# Swapping side chains on a minibinder against BamE

The binder in this study covered a face of β-strands on its target, along with a short helical turn and the glycine-containing loop beside it. This surface mixed nonpolar side chains with polar ones able to form hydrogen bonds. The target was BamE, an outer membrane protein assembly factor from Pseudomonadota, and the binder was a helical protein of 80 residues.

Target sequence: MQPGLTTIQEASTKLGKPESISAAPDGGTLLQWMYSRGSLAGGSGAHIAVLFDKNGKMVKVVQRTQL

Starting binder: SAAEIQAAGFFKAAGEILKIVNHVFIEPRVSRAVVDEAIRRVNRIAEDFMRRYSSKRLRRMARKLQKQMVRQLREKLASQ

This is the structural model for those sequences.
Amino acid sequence: MQPGLTTIQEASTKLGKPESISAAPDGGTLLQWMYSRGSLAGGSGAHIAVLFDKNGKMVKVVQRTQL
Amino acid sequence: SAAEIQAAGFFKAAGEILKIVNHVFIEPRVSRAVVDEAIRRVNRIAEDFMRRYSSKRLRRMARKLQKQMVRQLREKLASQ
Repeated sequence: MQPGLTTIQEASTKLGKPESISAAPDGGTLLQWMYSRGSLAGGSGAHIAVLFDKNGKMVKVVQRTQL
Repeated sequence: SAAEIQAAGFFKAAGEILKIVNHVFIEPRVSRAVVDEAIRRVNRIAEDFMRRYSSKRLRRMARKLQKQMVRQLREKLASQ
């Protein structure tokens, strides 16, 4: 994932279908992914949020969270 | 199964919490009122989850996420 290079389409191909797609400032788009791994008795989850500009190019990873 | 239902409930609640928080984080500046409302919403979602589901592990995970996200929201406001 590279700021200024990665498009929404490329990110969706690499990370799968986003859990959430929402509008962001300046015509941007906020995409969020949520993953669960294994059973919750012994498993875990992961979340990543990425901001894209009005041209669909990655601005930054907003947050990564382990669950 | 009951375990699968509770797990799905947790990831739904977590996703909602993280969506609220990340929408605050993408703003260059936020008012205290915006942060306080985000905190109230995060708290409500986490507490509703913990009331609805009995799993001790999932409740601990929800509480941990709640506290972490409230802390991050307060830090965003303080750093402006």

All structures and binding changes here were predicted by computer, and none was measured. Each mutant carried one swap in the binder and was compared with the current lead, the best design up to that point.

## Alanine 7 to glutamate

Ala7, in the binder's first helix, rested against target Leu40. Glutamate here was predicted to hurt binding badly. The mutant could not be placed on the target with confidence, so its contacts were unknown, but a longer, charged side chain probably suited the nonpolar leucine poorly.

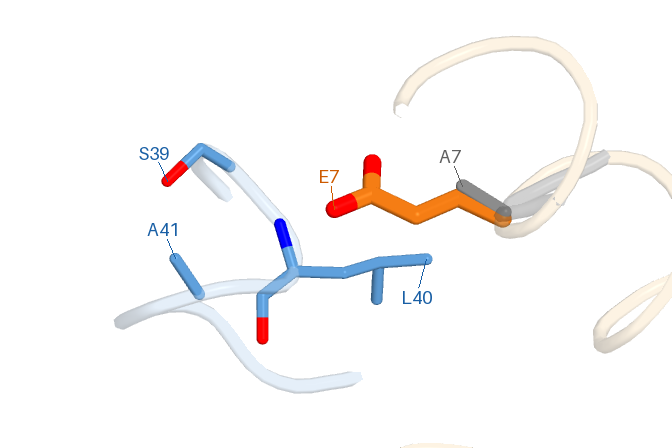
Alanine 7 (gray) to glutamate (orange), overlaid on the earlier design's pose, with target Ser39, Leu40 and Ala41 (blue). Each close-up shows one of several predicted models, with close polar atoms joined by dashes; a bond that most other predictions lack is treated as absent in the text.

## Arginine 57 to tryptophan

Arg57, in the binder's third helix, lay against target Ala41. With tryptophan, predicted affinity fell far below that of the current lead. The ring met target Gly42 and Gly43, while binder Ala7 lost target Leu40 and binder Phe11 lost target Met34. Its rigid bulk may have disturbed the neighboring packing.

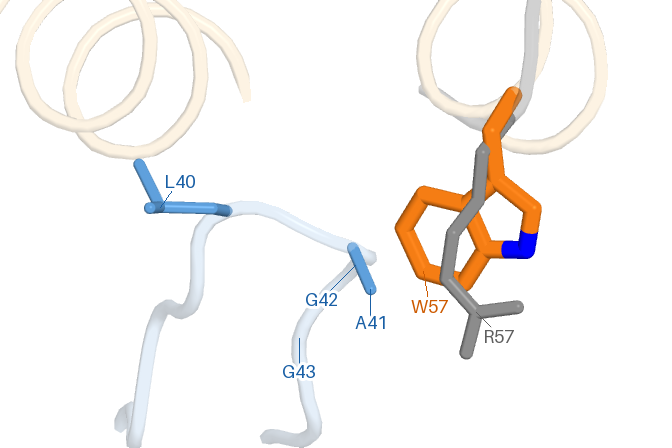
Arginine 57 to tryptophan, with target Ala41, Gly42 and Gly43.

## Phenylalanine 10 to tyrosine

Binder Phe10 leaned on target Leu67. Tyrosine likely made this a far looser binder, and no reliable complex emerged. The swap added only a hydroxyl, which perhaps lacked room or a hydrogen-bond partner in this nonpolar contact.

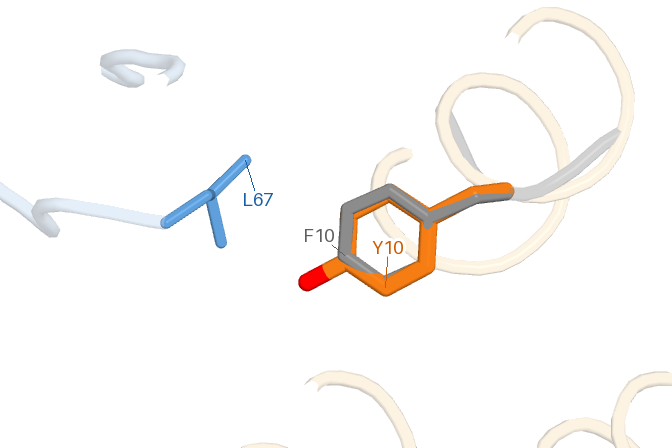
Phenylalanine 10 to tyrosine, overlaid on the earlier design's pose, with target Leu67.

## Leucine 18 to glycine

Leu18, in the binder's first helix, covered His47 and Thr65 on the target's strands. Glycine greatly destabilized the modelled complex and left its arrangement uncertain. Removing the side chain presumably cost packing, and glycine's flexibility may also have weakened the helix.

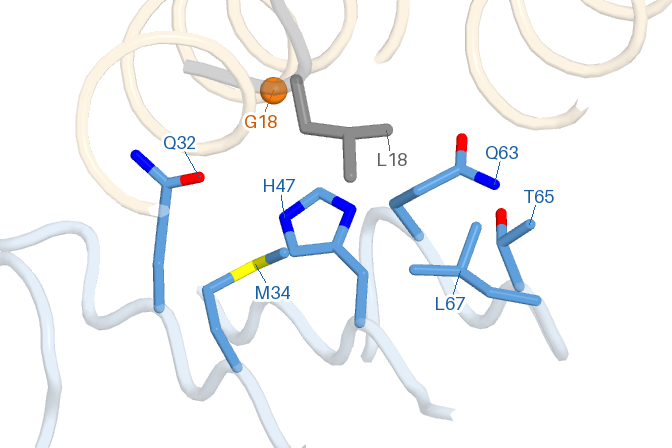
Leucine 18 to glycine, with target Met34, His47 and Thr65.

## Lysine 19 to asparagine

Binder Lys19 only grazed target Ser20, Ser22 and Gln32. Asparagine was predicted to help binding, and this mutant replaced the starting design as the current lead. Asn19 formed a hydrogen bond to target Gln32, suggesting that a short amide met this partner better than a long, flexible lysine did.

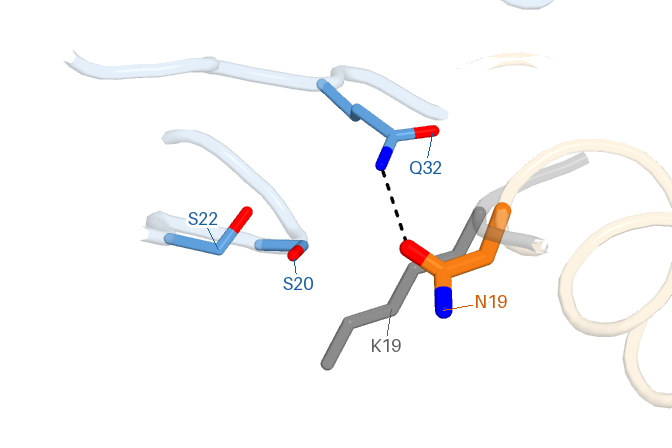
Lysine 19 to asparagine, with target Ser20, Ser22 and Gln32.

## Leucine 18 to glutamine

Binder Leu18, still seated on target His47 and Thr65, was next swapped for a polar residue. Computed affinity declined, so leucine stayed. Gln18 touched both target residues and even hydrogen-bonded to them, but those bonds may not have repaid the cost of stripping water from its amide.

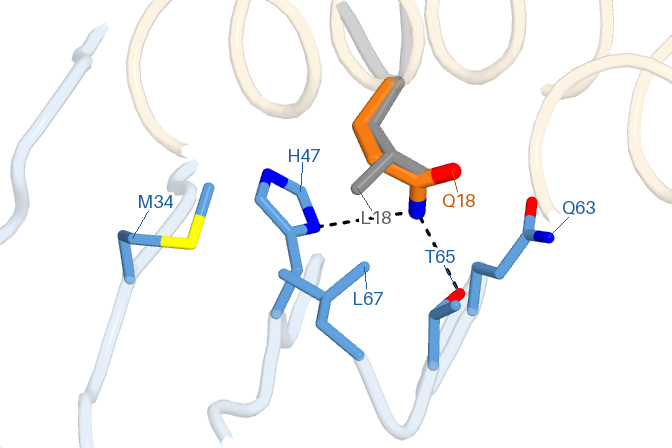
Leucine 18 to glutamine, with target His47 and Thr65.

## Arginine 57 to serine

In the current lead, Arg57 hydrogen-bonded to the backbone of target Gly43. Serine was expected to make the binder neither tighter nor looser, and was not kept. Ser57 had no lasting contact with the target, which implied that the arginine's bond contributed little.

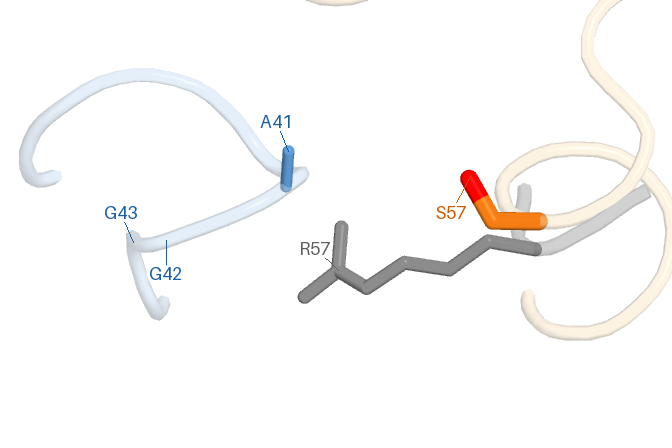
Arginine 57 to serine, with target Ala41, Gly42 and Gly43.

## Asparagine 22 to glutamine

Asn22, in the binder's first helix, hydrogen-bonded to target Gln32 and Gln63 and touched Val62. The predicted outcome of glutamine was a much less stable complex. Gln22 kept the bond to target Gln63 and pressed against Gln32, His47 and Ala49, but lost the bond to Gln32. The extra methylene probably made it too long for the site.

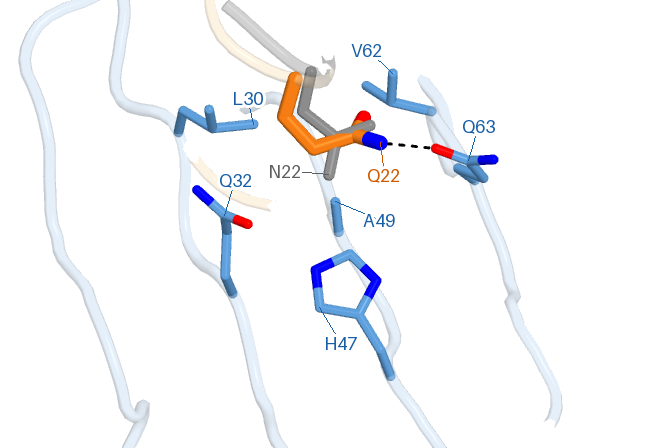
Asparagine 22 to glutamine, with target Gln32, His47, Ala49 and Gln63.

## Alanine 7 to serine

Binder Ala7 made only glancing contact with target Leu40 in the current lead. Serine did not appreciably change predicted binding, and alanine stayed. Ser7 just brushed target Gly38. Set beside the glutamate mutant, this suggested that length or charge mattered more here than mild polarity.

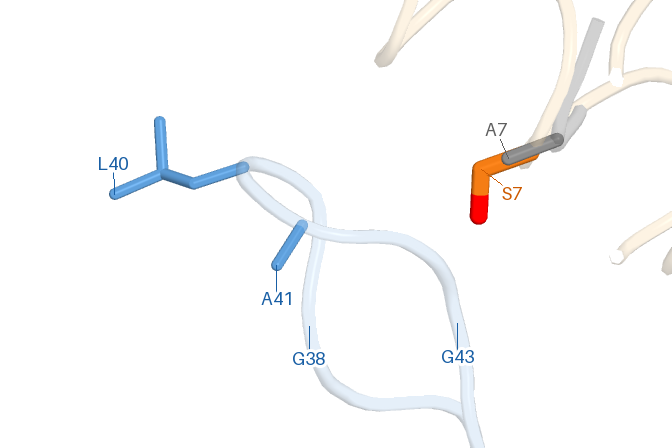
Alanine 7 to serine, with target Gly38, Leu40 and Ala41.

## Arginine 57 to asparagine

This swap again removed binder Arg57 and its bond to the backbone of target Gly43. Computed affinity showed no real departure from the current lead, which was retained. Asn57 bonded to the backbone of target Ala41 instead, apparently an even trade.

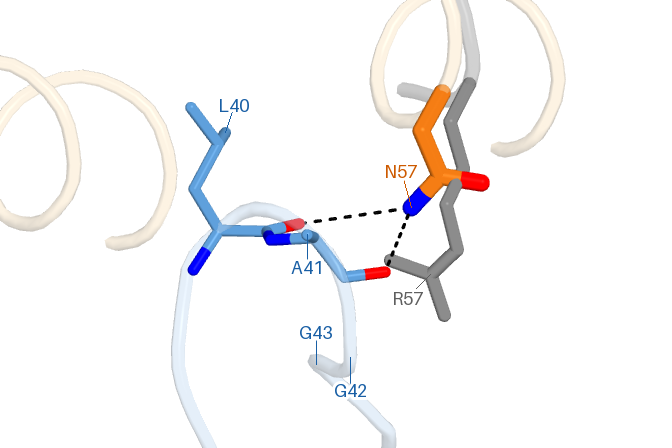
Arginine 57 to asparagine, with target Ala41, Gly42 and Gly43.

## Methionine 61 to lysine

Met61, in the binder's third helix, scarcely reached target Leu67. Lysine was predicted to give a tighter binder, and it joined Asn19 in the current lead.

Lys61 lay against Gly43 in the target's loop. Binder Phe10 and Phe11 also gained contact with that glycine, though Phe11 left target Gly45, and binder Arg57 now bonded to the backbone of target Gly42. Lysine can pack with its hydrocarbon stem while leaving its charge in water, which may have helped the binder settle against this loop.

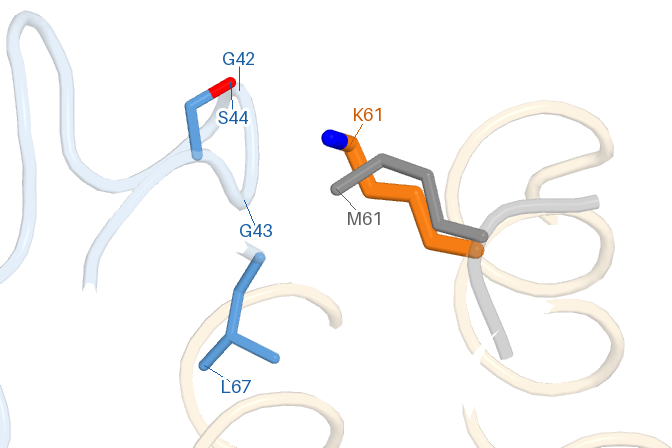
Methionine 61 to lysine, with target Gly42, Gly43 and Leu67.

## Lysine 61 to leucine

The binder's new Lys61, resting on target Gly43, was then swapped for leucine. This destabilized the modelled complex, so lysine stayed. Leu61 found no steady partner, and binder Phe10 lost its contact with target Leu67. A shorter, branched, nonpolar side chain seemed less able to reach the loop or suit its exposed backbone.

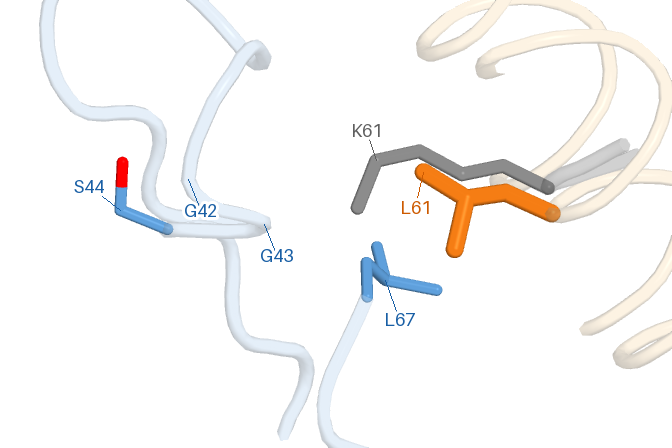
Lysine 61 to leucine, with target Gly42, Gly43 and Leu67.

## Phenylalanine 25 to leucine

Phe25, near the end of the binder's first helix, sat on target Val62. Leucine left predicted binding about the same and was not carried forward. Leu25 touched target Val62 and Gln63, while binder Pro28 gained target Pro25 and binder Lys61 gained target Leu67. The aromatic ring appeared dispensable.

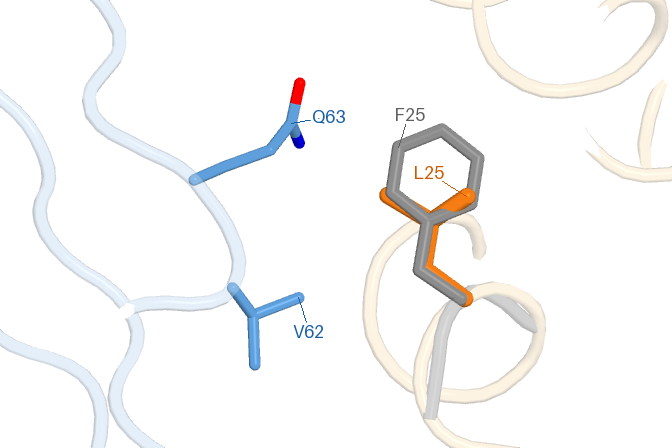
Phenylalanine 25 to leucine, with target Val62 and Gln63.

## Arginine 57 to leucine

Binder Arg57 was by now bonded to the backbone of target Gly42. With leucine, predicted affinity stayed level with the current lead, so arginine remained. Leu57 rested on target Gly42, and binder Lys61 took up backbone bonds to target Gly42 and Gly43. Since serine, asparagine and leucine were all tolerated, tryptophan's penalty most plausibly came from its bulk.

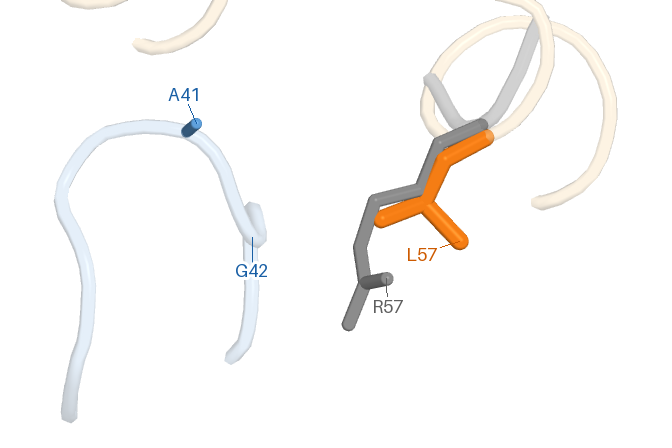
Arginine 57 to leucine, with target Ala41 and Gly42.

## Asparagine 22 to valine

Binder Asn22 bonded to target Gln32 and Gln63 and lay against Ala49 and Val62. Valine was expected to bind about as tightly, and the current lead stood. Val22 nestled among target Leu30, Gln32, Ala49, Val62 and Gln63. Compact nonpolar packing apparently made up for the lost hydrogen bonds.

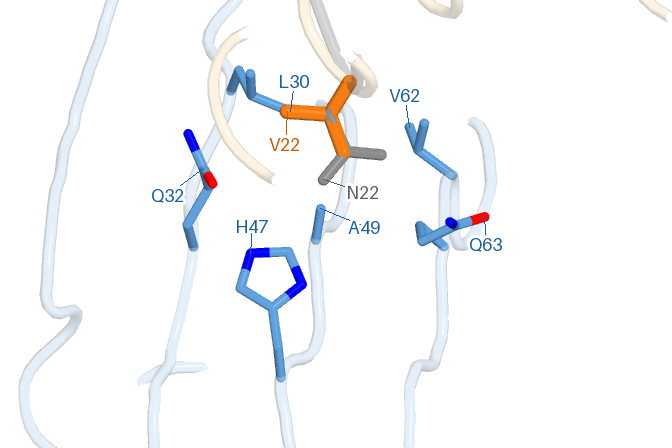
Asparagine 22 to valine, with target Leu30, Gln32, Ala49, Val62 and Gln63.

## Asparagine 22 to leucine

Binder Asn22, with the same bonds to target Gln32 and Gln63, was next swapped for leucine. The computed outcome was a less stable complex. Leu22 contacted target Gln32, His47, Ala49 and Val62, but binder His23, Phe25 and Met69 lost their respective contacts with target Leu30, Val62 and Gln63. Like glutamine, leucine probably took up more room than the site offered.

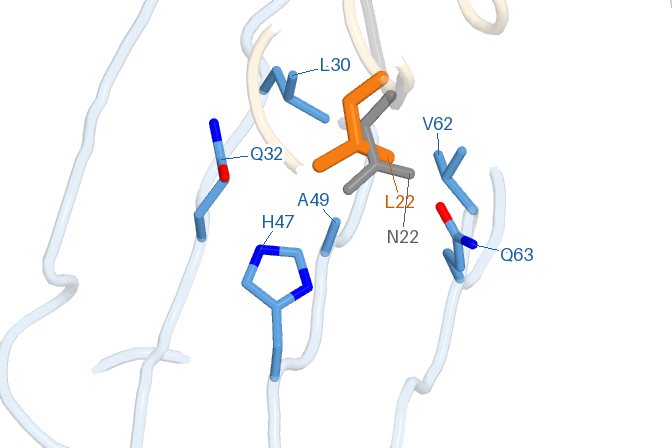
Asparagine 22 to leucine, with target Gln32, His47, Ala49 and Val62.

## Glutamate 27 to aspartate

Glu27, in a binder loop, only skimmed target Pro25. Aspartate made little difference to predicted binding and was not kept. Asp27 touched the proline just as lightly, as might be expected at the interface's edge. Binder Asn22 lost its bond to target Gln32, and the contacts did not explain why that cost so little.

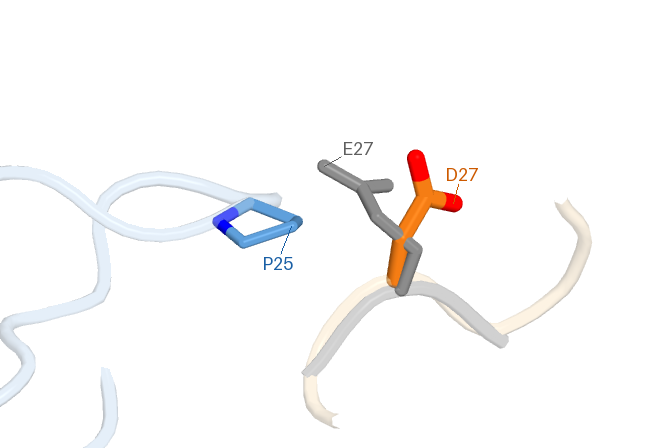
Glutamate 27 to aspartate, with target Pro25.

## Alanine 3 to glutamate

Ala3, at the start of the binder's first helix, made faint contact with target Ala41. Modelled affinity with glutamate roughly matched the current lead's, and alanine stayed. Glu3 made the same faint contact and could probably keep its charge in water, unlike glutamate at binder position 7.

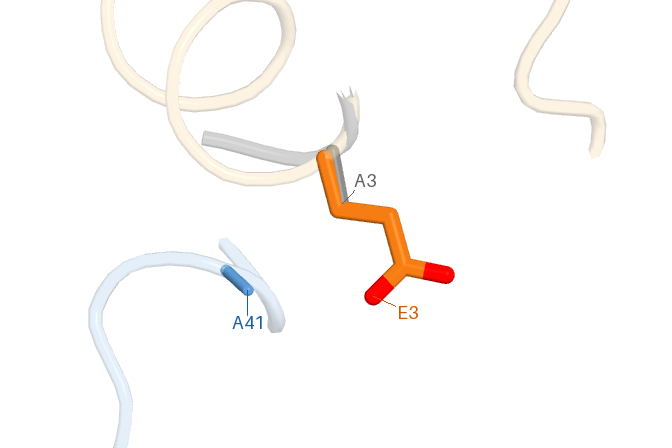
Alanine 3 to glutamate, with target Ala41.

## Phenylalanine 25 to arginine

Binder Phe25 still lay on target Val62. Arginine was predicted to make the binder neither tighter nor looser, and was not adopted. Arg25 hydrogen-bonded to the backbone of target Val62, while binder Pro28 gained target Pro25 and binder Met69 lost target Gln63. Such gains and losses may have roughly cancelled.

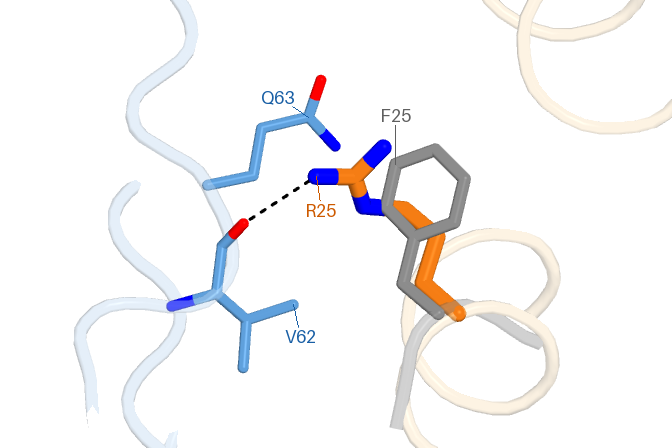
Phenylalanine 25 to arginine, with target Val62 and Gln63.

## The resulting design

The best design overall carried two swaps, lysine 19 to asparagine and methionine 61 to lysine. It was predicted to bind far better than the starting design, and its interface was modelled with confidence.

Final binder: SAAEIQAAGFFKAAGEILNIVNHVFIEPRVSRAVVDEAIRRVNRIAEDFMRRYSSKRLRRKARKLQKQMVRQLREKLASQ

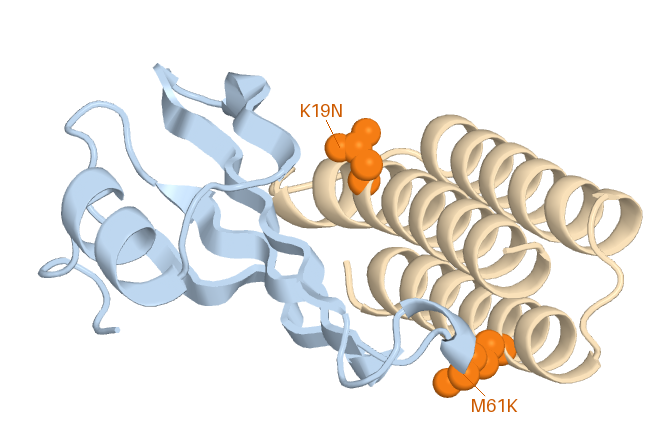
The whole final complex, with the target pale blue, the binder pale orange, and binder Asn19 and Lys61 as orange spheres.

## What BamE wanted from a binder

The predictions favored an interface carried mainly by the binder's first helix. Its nonpolar core placed Phe10 on target Leu67 and Leu18 on target His47 and Thr65, with a small residue at binder position 7 near target Leu40. Binder Phe11 and Ile26 also packed broadly, and binder His23 bonded to target Ser22, but these three were never swapped, so their preferences remained untested.

Over the target's strands, the predictions favored short side chains: asparagine at binder position 19 to bond with target Gln32, and either asparagine or valine at binder position 22. In the third helix, they preferred lysine at position 61, beside the target's glycine loop, to methionine or leucine. Binder positions 3, 25 and 27 accepted the swaps tried without gain, as did position 57 for all but tryptophan.

The swaps to avoid in the binder, according to the predictions, were glutamate at 7, tyrosine at 10, glycine or glutamine at 18, glutamine or leucine at 22, tryptophan at 57 and leucine at 61. An added hydrogen bond was no guarantee of better predicted binding, and a side chain's size and fit often seemed to matter more.